# A nanobody against an archaeal 4Fe-4S dicluster domain protein

Target, a 4Fe-4S dicluster domain protein from Archaea: MVTGVDDVGLENCIYCGACFRYCSLNAYKELDGMELKALVAAVARIARRGFRPEKDMQVKELLDRCTLQGDCDRVCPAMVRPFLRNKAAKKKIEEAGVCD

Starting nanobody, numbered sequentially like the target: QVQLVESGGRLVQTGGSLRLSCAASGDTLYNYNMGWFRQAPGKEREFVAAIMWYDGITYYADSVAGRFTISRDNAKNTVALQMNSLKPEDTAIYYCAASDVTKPHYLIPYWGQGTQVTVSS

Predicted structure:
Amino acid sequence: MVTGVDDVGLENCIYCGACFRYCSLNAYKELDGMELKALVAAVARIARRGFRPEKDMQVKELLDRCTLQGDCDRVCPAMVRPFLRNKAAKKKIEEAGVCD
Amino acid sequence: QVQLVESGGRLVQTGGSLRLSCAASGDTLYNYNMGWFRQAPGKEREFVAAIMWYDGITYYADSVAGRFTISRDNAKNTVALQMNSLKPEDTAIYYCAASDVTKPHYLIPYWGQGTQVTVSS
Repeated sequence: MVTGVDDVGLENCIYCGACFRYCSLNAYKELDGMELKALVAAVARIARRGFRPEKDMQVKELLDRCTLQGDCDRVCPAMVRPFLRNKAAKKKIEEAGVCD
Repeated sequence: QVQLVESGGRLVQTGGSLRLSCAASGDTLYNYNMGWFRQAPGKEREFVAAIMWYDGITYYADSVAGRFTISRDNAKNTVALQMNSLKPEDTAIYYCAASDVTKPHYLIPYWGQGTQVTVSS
């Protein structure tokens, strides 16, 4: 059973946004530093606590840009695995029954 | 393939300063994110500081922000950690780590052997 991001070693995440800032697809280049930090926090919360359709749709739209390439793991300053966080958050969104 | 060797760890008094160095061999550090981590007895390894390959932007754990400074010297192929205002809570084995941004994401970062820092009251 997947118990959330703690099982994948993200306890040491410093919520800095580097994982999105240095995305090799440049999928998030229009976001500033504060927006990137907020995105990390929101995706991490979804990964741990689940998806809230009335609050998280903008986060879902941003997360949908991630194609799970894994570049984020290579650029993570804390050397944790944001790839696994994104994957877990996408799974939580799927488990919430897909908000159309 | 890069090998990392930390140096500079020793016993210091509370309020003191210490500079750690991490020397790399086997590859240049140009494409590496470099970091310092630490592990106290009975605790999990924790992030201390990092410096990005591309733009040199630095990141710090909240517990050390304002007291520690990470820097890199590409000509010497080294990374340093200047530690000021040391506290007993900073006592740990300090590890240098390198992540090659050109390699597949599933590869484990390279780690040094560690250097012991002990801060006495």

All structures and binding effects described here come from computation, and none has been measured.

## CDR2 and CDR3 around target Arg74 and Pro77

Binder Ala50 rests on target Pro77, and the backbone of binder Val101 hydrogen-bonds to target Arg74. What do Ala50 to Ile and Val101 to Glu do?

Result: Predicted binding is greatly reduced, with no reliable model of the complex. Isoleucine may crowd the proline, though either substitution could be responsible. The starting nanobody remains the working design.

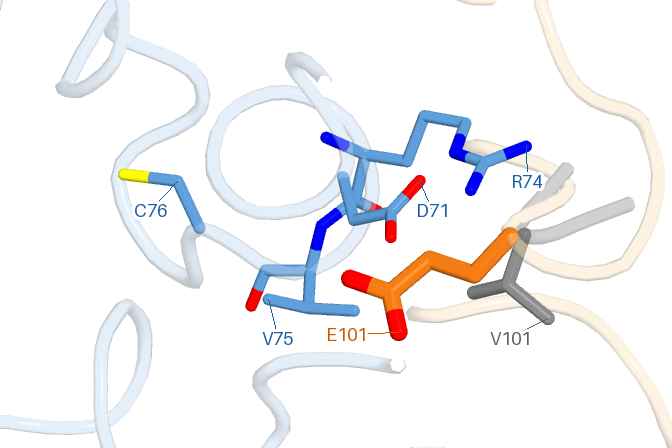
Val101 to Glu beside target Asp71, Arg74 and Val75, with the old side chain gray, the new one orange and the target blue. In every panel, a dashed line is a polar contact in that particular model; a bond that most other predictions lack is treated as absent in the text.

Binder Tyr59 lies against target Ile14, Cys16 and Pro77, while binder Asp100 grazes target Arg74. How do Tyr59 to His and Asp100 to Gly fare?

Result: Predicted affinity falls sharply, and the binder's placement is uncertain. A smaller, more polar ring may cover this nonpolar patch poorly, and glycine may loosen CDR3.

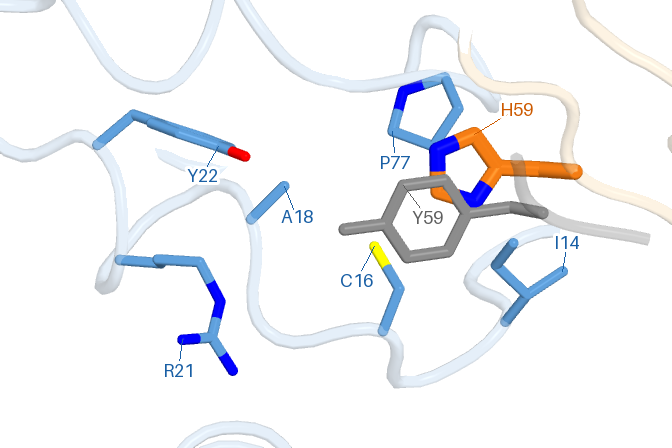
Tyr59 to His with target Ile14, Cys16 and Pro77.

In CDR3, Ser99 hydrogen-bonds to the backbone of target Arg74 and touches target Met79. Pro104 brushes that arginine, and His105 meets target Gly70 and Phe83. What follows from Ser99 to Asn, Pro104 to Lys and His105 to Gly?

Result: Predicted binding is improved, and this becomes the working design. Asn99 retains the contact with target Met79, Lys104 hardly engages, and the Gly105 backbone bonds to target Arg74. Binder Tyr106 now packs against target Asp73 and Arg81, although Tyr59 leaves target Ile14. Removing a proline and adding a glycine may let the loop settle differently.

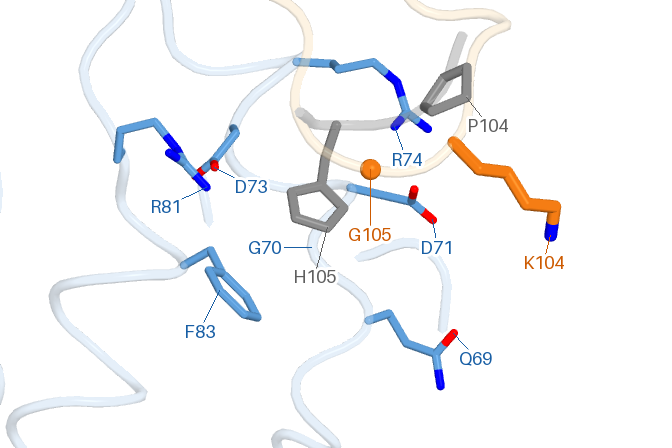
His105 to Gly and Pro104 to Lys near target Gly70, Asp71, Arg74 and Phe83.

Binder Ala50 touches target Pro77, Tyr59 now covers target Cys16, Ala18 and Pro77, and Lys104 skims target Asp71 and Arg74. What happens with Ala50 to Val, Tyr59 to Met and Lys104 to Ser?

Result: The calculation strongly disfavors the variant and finds no dependable pose. A branched side chain and the loss of a flat ring may both spoil the fit around target Pro77.

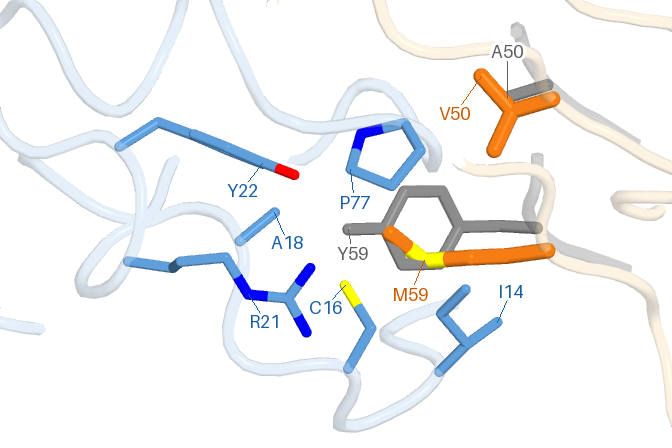
Tyr59 to Met and Ala50 to Val around target Cys16, Ala18 and Pro77.

Binder Tyr59 and Lys104 have those same neighbors, and Tyr106 leans on target Asp73 and Arg81. What about Tyr59 to Trp, Lys104 to Ile and Tyr106 to Asn?

Result: Computed binding goes far down, leaving no trustworthy complex. Tryptophan may be too broad for its site, and asparagine offers less surface than the tyrosine it replaces.

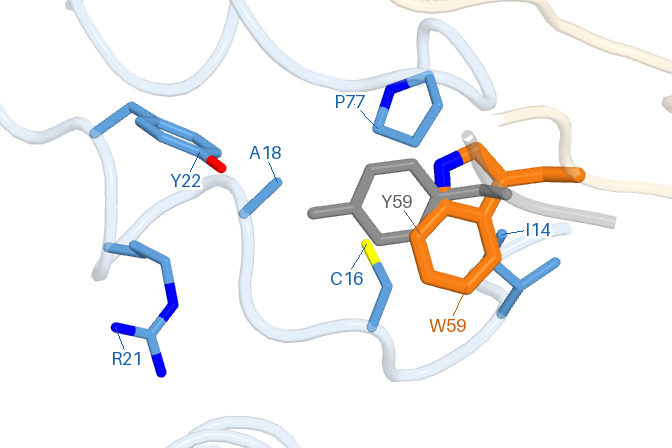
Tyr59 to Trp with target Cys16, Ala18 and Pro77.

Binder Asp55 touches and hydrogen-bonds to target Tyr22, while Lys104 only skims target Asp71 and Arg74. What comes of Asp55 to Gly and Lys104 to Arg?

Result: Predicted binding is essentially unchanged, so the working design stays. Gly55 makes no lasting contact, but Arg104 forms a salt bridge with target Asp71 and a hydrogen bond to target Gln69. Binder Tyr59 regains target Ile14, and Leu107 meets target Arg74. Gains and losses may cancel, or these exposed polar contacts may be worth little.

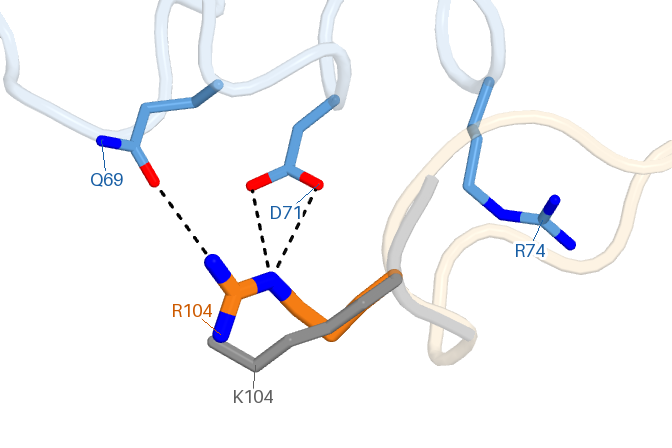
Lys104 to Arg with target Gln69, Asp71 and Arg74.

Binder Ala50 sits on target Pro77, and Pro109 on target Met79. How does the design respond to Ala50 to Ile with Pro109 to Val?

Result: The pair is predicted to weaken binding severely, and no clear pose emerges. Isoleucine at 50 is again a suspect, but losing proline's rigidity could also unsettle CDR3.

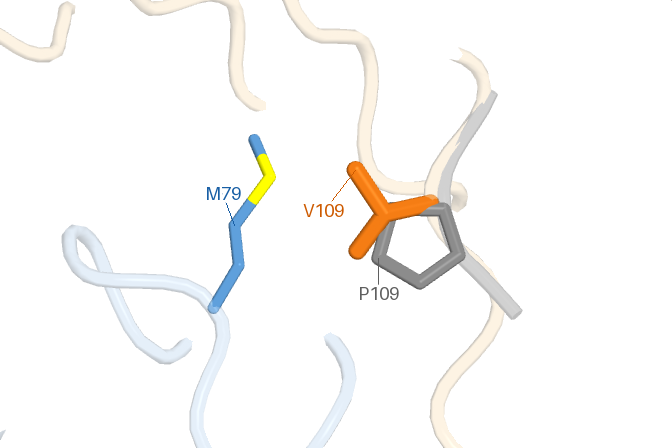
Pro109 to Val beside target Met79.

## The loops facing target Tyr22 and Val75

Binder Asp55 bonds to target Tyr22, Tyr59 covers target Cys16, Ala18 and Pro77, and Asp100 grazes target Arg74. What is the effect of Asp55 to Tyr, Tyr59 to Asp and Asp100 to Tyr?

Result: Predicted affinity falls steeply, without a credible pose. Aspartate at 59 would put a charge against nonpolar groups, which is probably costly, though the added rings may also interfere.

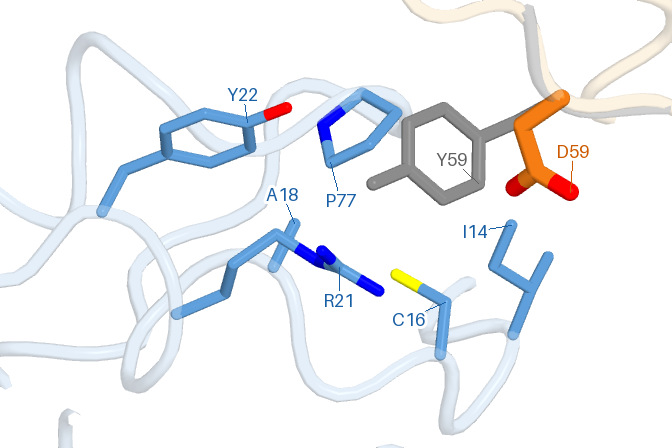
Tyr59 to Asp facing target Cys16, Ala18 and Pro77.

Binder Asn33 hydrogen-bonds to the backbone of target Arg74 and Val75. Tyr59 occupies its usual patch, and Val101 lightly touches target Arg74. What do Asn33 to Met, Tyr59 to Ile and Val101 to Glu bring?

Result: Computed binding drops a long way, and the complex cannot be placed reliably. Methionine cannot replace the amide's hydrogen bonds, and isoleucine probably cannot imitate a flat ring.

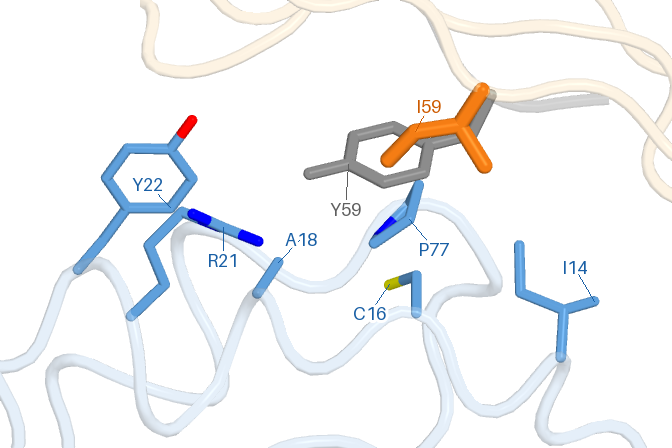
Tyr59 to Ile with target Cys16, Ala18 and Pro77.

With binder Asn33 bonded to that same backbone, Asp55 bonded to target Tyr22 and Ile57 just reaching that tyrosine, how do Asn33 to Asp, Asp55 to His and Ile57 to Arg perform?

Result: They are heavily disfavored by the calculation, which settles on no convincing pose. Aspartate lacks asparagine's hydrogen-bond donor and may be repelled by backbone carbonyls.

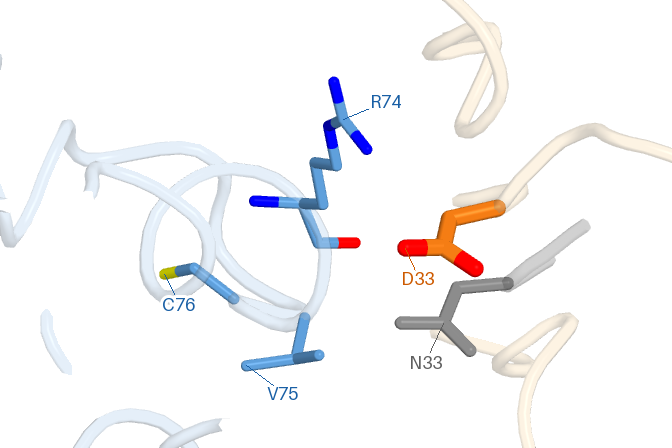
Asn33 to Asp beside target Arg74, Val75 and Cys76.

Binder Asn33 and Ile57 have those same contacts, and Trp53 rests on target Val75. What happens with Asn33 to Thr, Trp53 to Phe and Ile57 to Pro?

Result: Predicted affinity rises, and all three substitutions enter the working design. Thr33 packs against target Pro77, Phe53 meets both target Tyr22 and Val75, and Pro57 remains peripheral. Binder Met52 gains target Pro77, Tyr59 regains target Ile14, and Asn99 bonds to the backbone of target Asp73, while Asp55 leaves target Tyr22. Closer nonpolar packing may outweigh the lost hydrogen bonds.

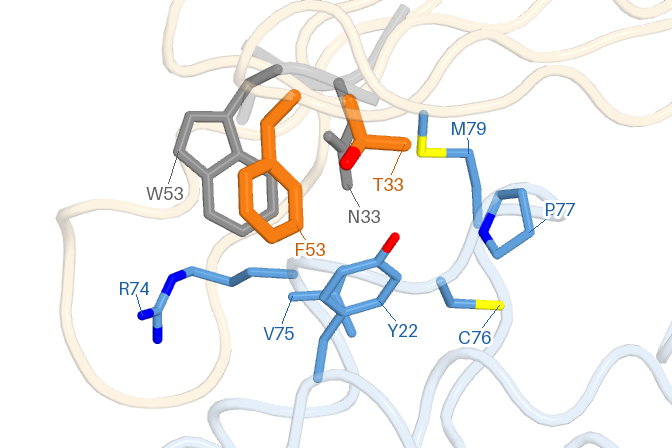
Asn33 to Thr and Trp53 to Phe with target Tyr22, Val75 and Pro77.

Binder Thr33 touches target Pro77, and Phe53 spans target Tyr22 and Val75. Val101 also touches that valine and bonds through its backbone to target Arg74. What follows from Thr33 to Ser, Phe53 to Pro and Val101 to Ile?

Result: Predicted binding is much reduced. Ser33 makes only glancing contacts, Pro53 makes no stable ones, and Ile101 keeps target Val75 without the hydrogen bond. Binder Met52 loses target Pro77, and Asn99 loses its bond to target Asp73. Removing threonine's methyl group and the aromatic ring probably leaves this surface poorly covered.

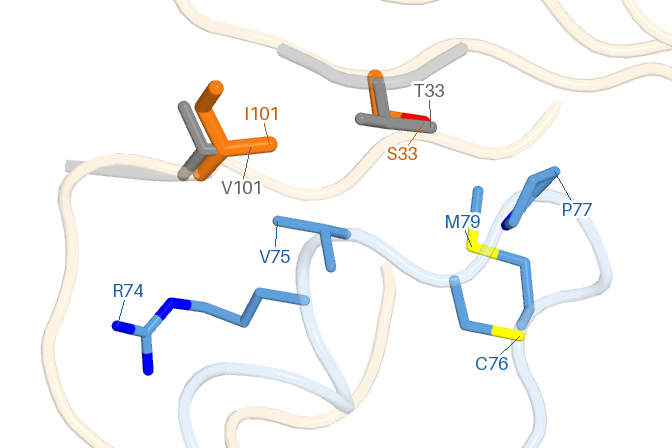
Thr33 to Ser and Val101 to Ile near target Arg74, Val75 and Pro77.

## The loops along target Asp71 to Met79

Binder Ala50 contacts target Pro77, and the Gly105 backbone bonds to target Asp71 and Arg74. What do Ala50 to Pro and Gly105 to Asn do?

Result: Computed binding goes down sharply, with no well-defined complex. Proline may distort the strand at 50, and a side chain at 105 may hinder the loop's close approach.

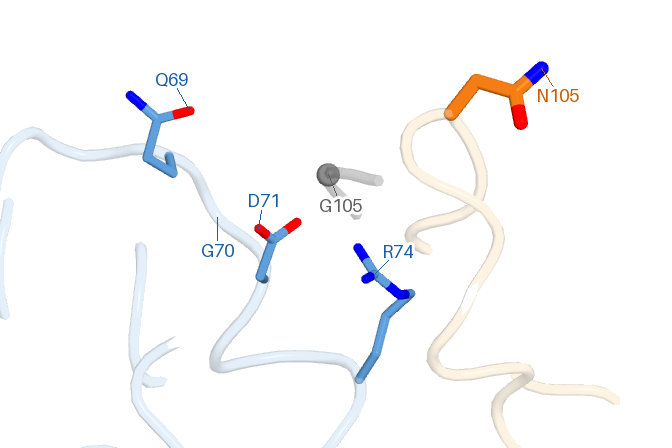
Gly105 to Asn beside target Asp71 and Arg74.

Binder Thr33 touches target Pro77, and Phe53 spans target Tyr22 and Val75. Asn99 bonds to the backbone of target Asp73 and lies against target Arg74 and Met79. How do Thr33 to His, Phe53 to Trp and Asn99 to Tyr fare?

Result: The variant is predicted to weaken binding greatly, and its pose is uncertain. Earlier designs accommodate Trp53, so crowding by the rings at 33 and 99 seems the likelier cause.

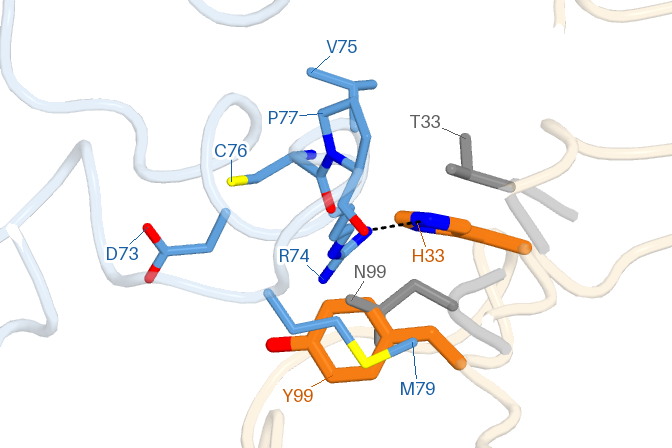
Thr33 to His and Asn99 to Tyr along target Asp73 to Met79.

Binder Tyr54 has no persistent target contact, while Lys103 lies against target Arg74 and bonds to it through its backbone. What comes of Tyr54 to Arg and Lys103 to Gly?

Result: The calculation favors this variant, which becomes the working design. Arg54 also stays clear of the target, Gly103 only brushes target Asp71 and Arg74, and Val101 loses its backbone bond. Binder Thr33 gains target Val75, Met52 gains target Ala18, and Asn99 bonds to the backbone of target Cys76. Removing a positive charge beside an arginine may help, but the contacts do not establish which substitution matters.

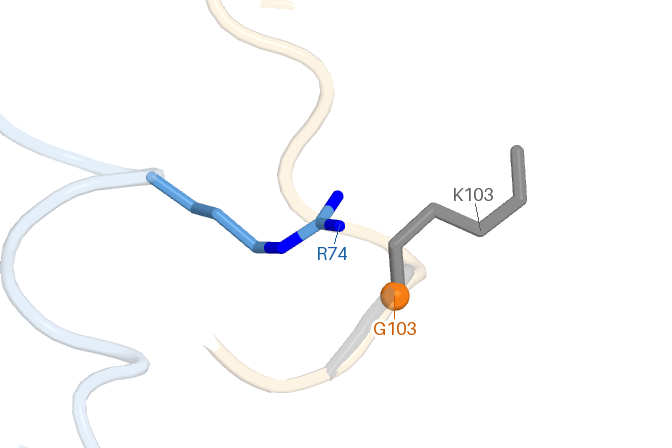
Lys103 to Gly beside target Arg74.

Binder Ala50 sits on target Pro77. Tyr59 covers target Ile14, Cys16 and Pro77 and now hydrogen-bonds to target Arg21, while Tyr106 meets target Asp73 and Arg81. What about Ala50 to Leu, Tyr59 to Phe and Tyr106 to Trp?

Result: Predicted affinity falls far, and no reliable pose is found. Phenylalanine keeps the ring but lacks the hydroxyl. Added bulk at 50 or 106 could equally explain the loss.

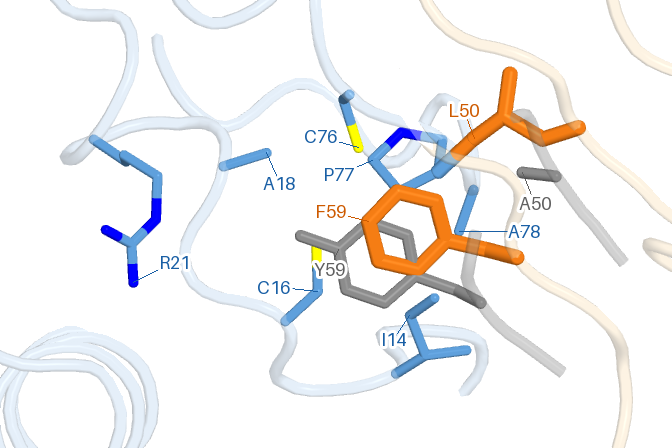
Tyr59 to Phe and Ala50 to Leu near target Ile14, Arg21 and Pro77.

Binder Met34 grazes target Met79, Phe53 spans target Tyr22 and Val75, and the Asp100 backbone bonds to target Arg74. What happens with Met34 to Leu, Phe53 to Met and Asp100 to Gln?

Result: Predicted binding is strongly reduced. Leu34 and Gln100 preserve the old contacts, and binder Thr102 adds a backbone bond to target Arg74, but Met53 finds no stable partner. Binder Thr33 loses target Val75 and Pro77, and Met52 loses target Ala18. The ring at 53 may help seat its neighbors.

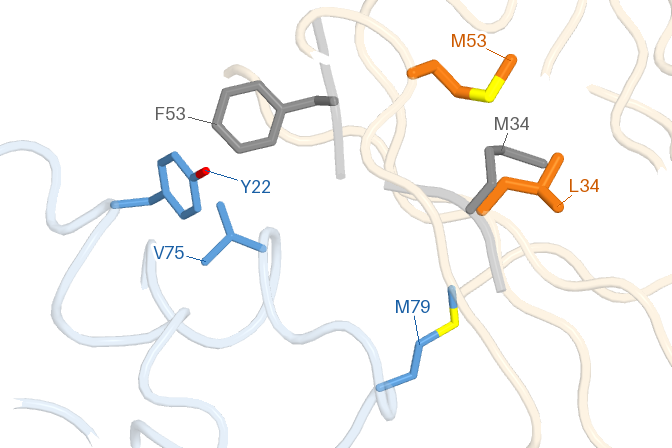
Phe53 to Met and Met34 to Leu with target Tyr22, Val75 and Met79.

Binder Gly35 just reaches target Met79, and Ala97 packs against it. How does the design respond to Gly35 to Phe and Ala97 to Trp?

Result: Computed binding drops steeply, without a dependable model of the complex. Together, these large rings may fill the space that the target's methionine needs.

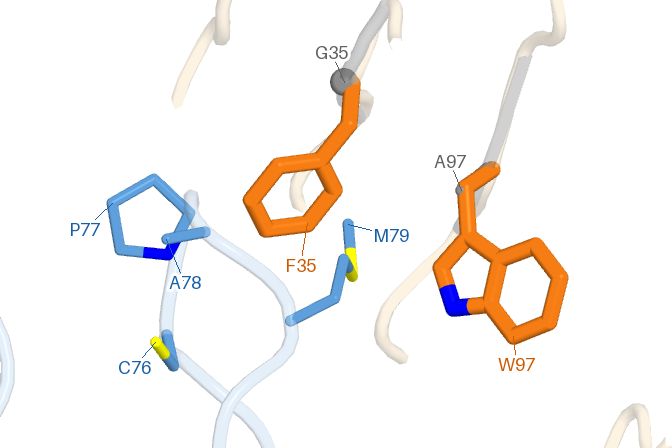
Gly35 to Phe and Ala97 to Trp near target Pro77, Ala78 and Met79.

Binder Phe53 spans target Tyr22 and Val75, Ala97 touches target Met79, and Tyr106 meets target Asp73 and Arg81. What do Phe53 to His, Ala97 to Trp and Tyr106 to Glu do?

Result: The variant is strongly disfavored by the calculation. His53 keeps only target Tyr22, and Glu106 merely brushes target Arg74. Trp97 finds room against target Pro77 and Met79, and binder Gly103 gains a backbone bond to target Arg74. However, binder Thr33 and Met52 lose the same contacts as with Met53. The added packing apparently cannot offset these losses.

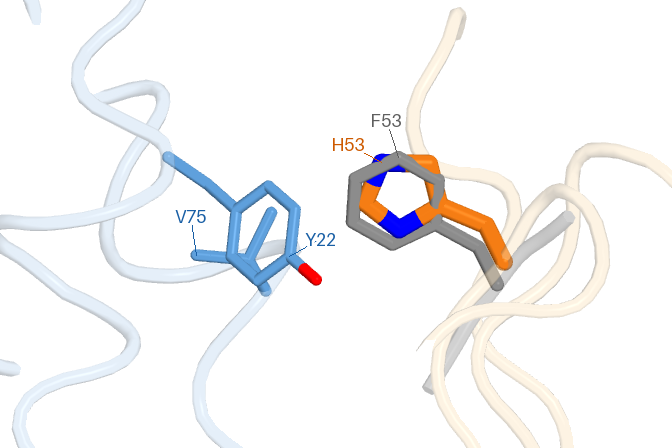
Phe53 to His with target Tyr22 and Val75.

## The interface as a whole

The best design overall carries Asn33 to Thr, Trp53 to Phe, Tyr54 to Arg, Ile57 to Pro, Ser99 to Asn, Lys103 to Gly, Pro104 to Lys and His105 to Gly. Its predicted binding is far better than that of the starting nanobody, and its interface is modelled with confidence.

Final sequence: QVQLVESGGRLVQTGGSLRLSCAASGDTLYNYTMGWFRQAPGKEREFVAAIMFRDGPTYYADSVAGRFTISRDNAKNTVALQMNSLKPEDTAIYYCAANDVTGKGYLIPYWGQGTQVTVSS

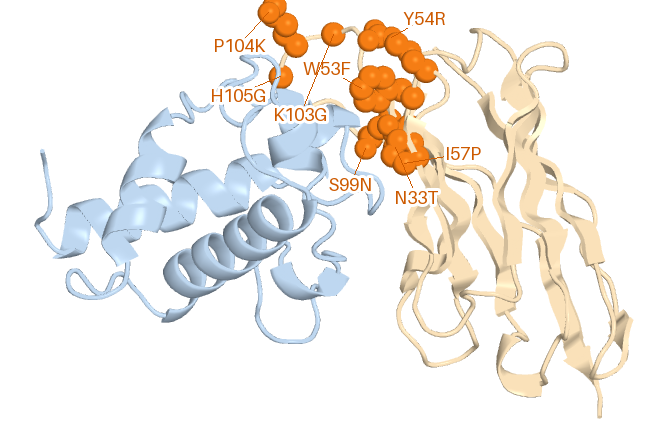
The final complex, with the target pale blue, the binder pale orange and side chains that differ from the start as orange spheres.

Every variant combines substitutions, so preferences at single positions are inferences.

The predictions favor close nonpolar packing around target Val75, Pro77, Ala78 and Met79. Binder Thr33, Ala50, Ala97 and Pro109 supply compact side chains, supported by Met52 and the framework aromatics Phe37, Phe47 and Trp111. Further out, they favor a nonpolar ring at binder position 53 over target Tyr22 and Val75. Tyrosine suits position 59, covering target Ile14, Cys16 and Pro77 while bonding to Arg21, and position 106, against target Asp73 and Arg81.

Around target Asp71 to Cys76, the predictions favor hydrogen bonds involving backbone atoms. Binder Asn99 reaches the target's main chain, while the backbones of Asp100, Lys104 and Gly105 engage target Arg74. Glycines at 103 and 105 may permit this approach.

The calculations argue against replacing binder Ala50 or Tyr59, since every variant doing so has much weaker predicted binding. They also suggest avoiding large rings at 33, 35 and 99, and any loss of the nonpolar ring at 53 or the tyrosine at 106.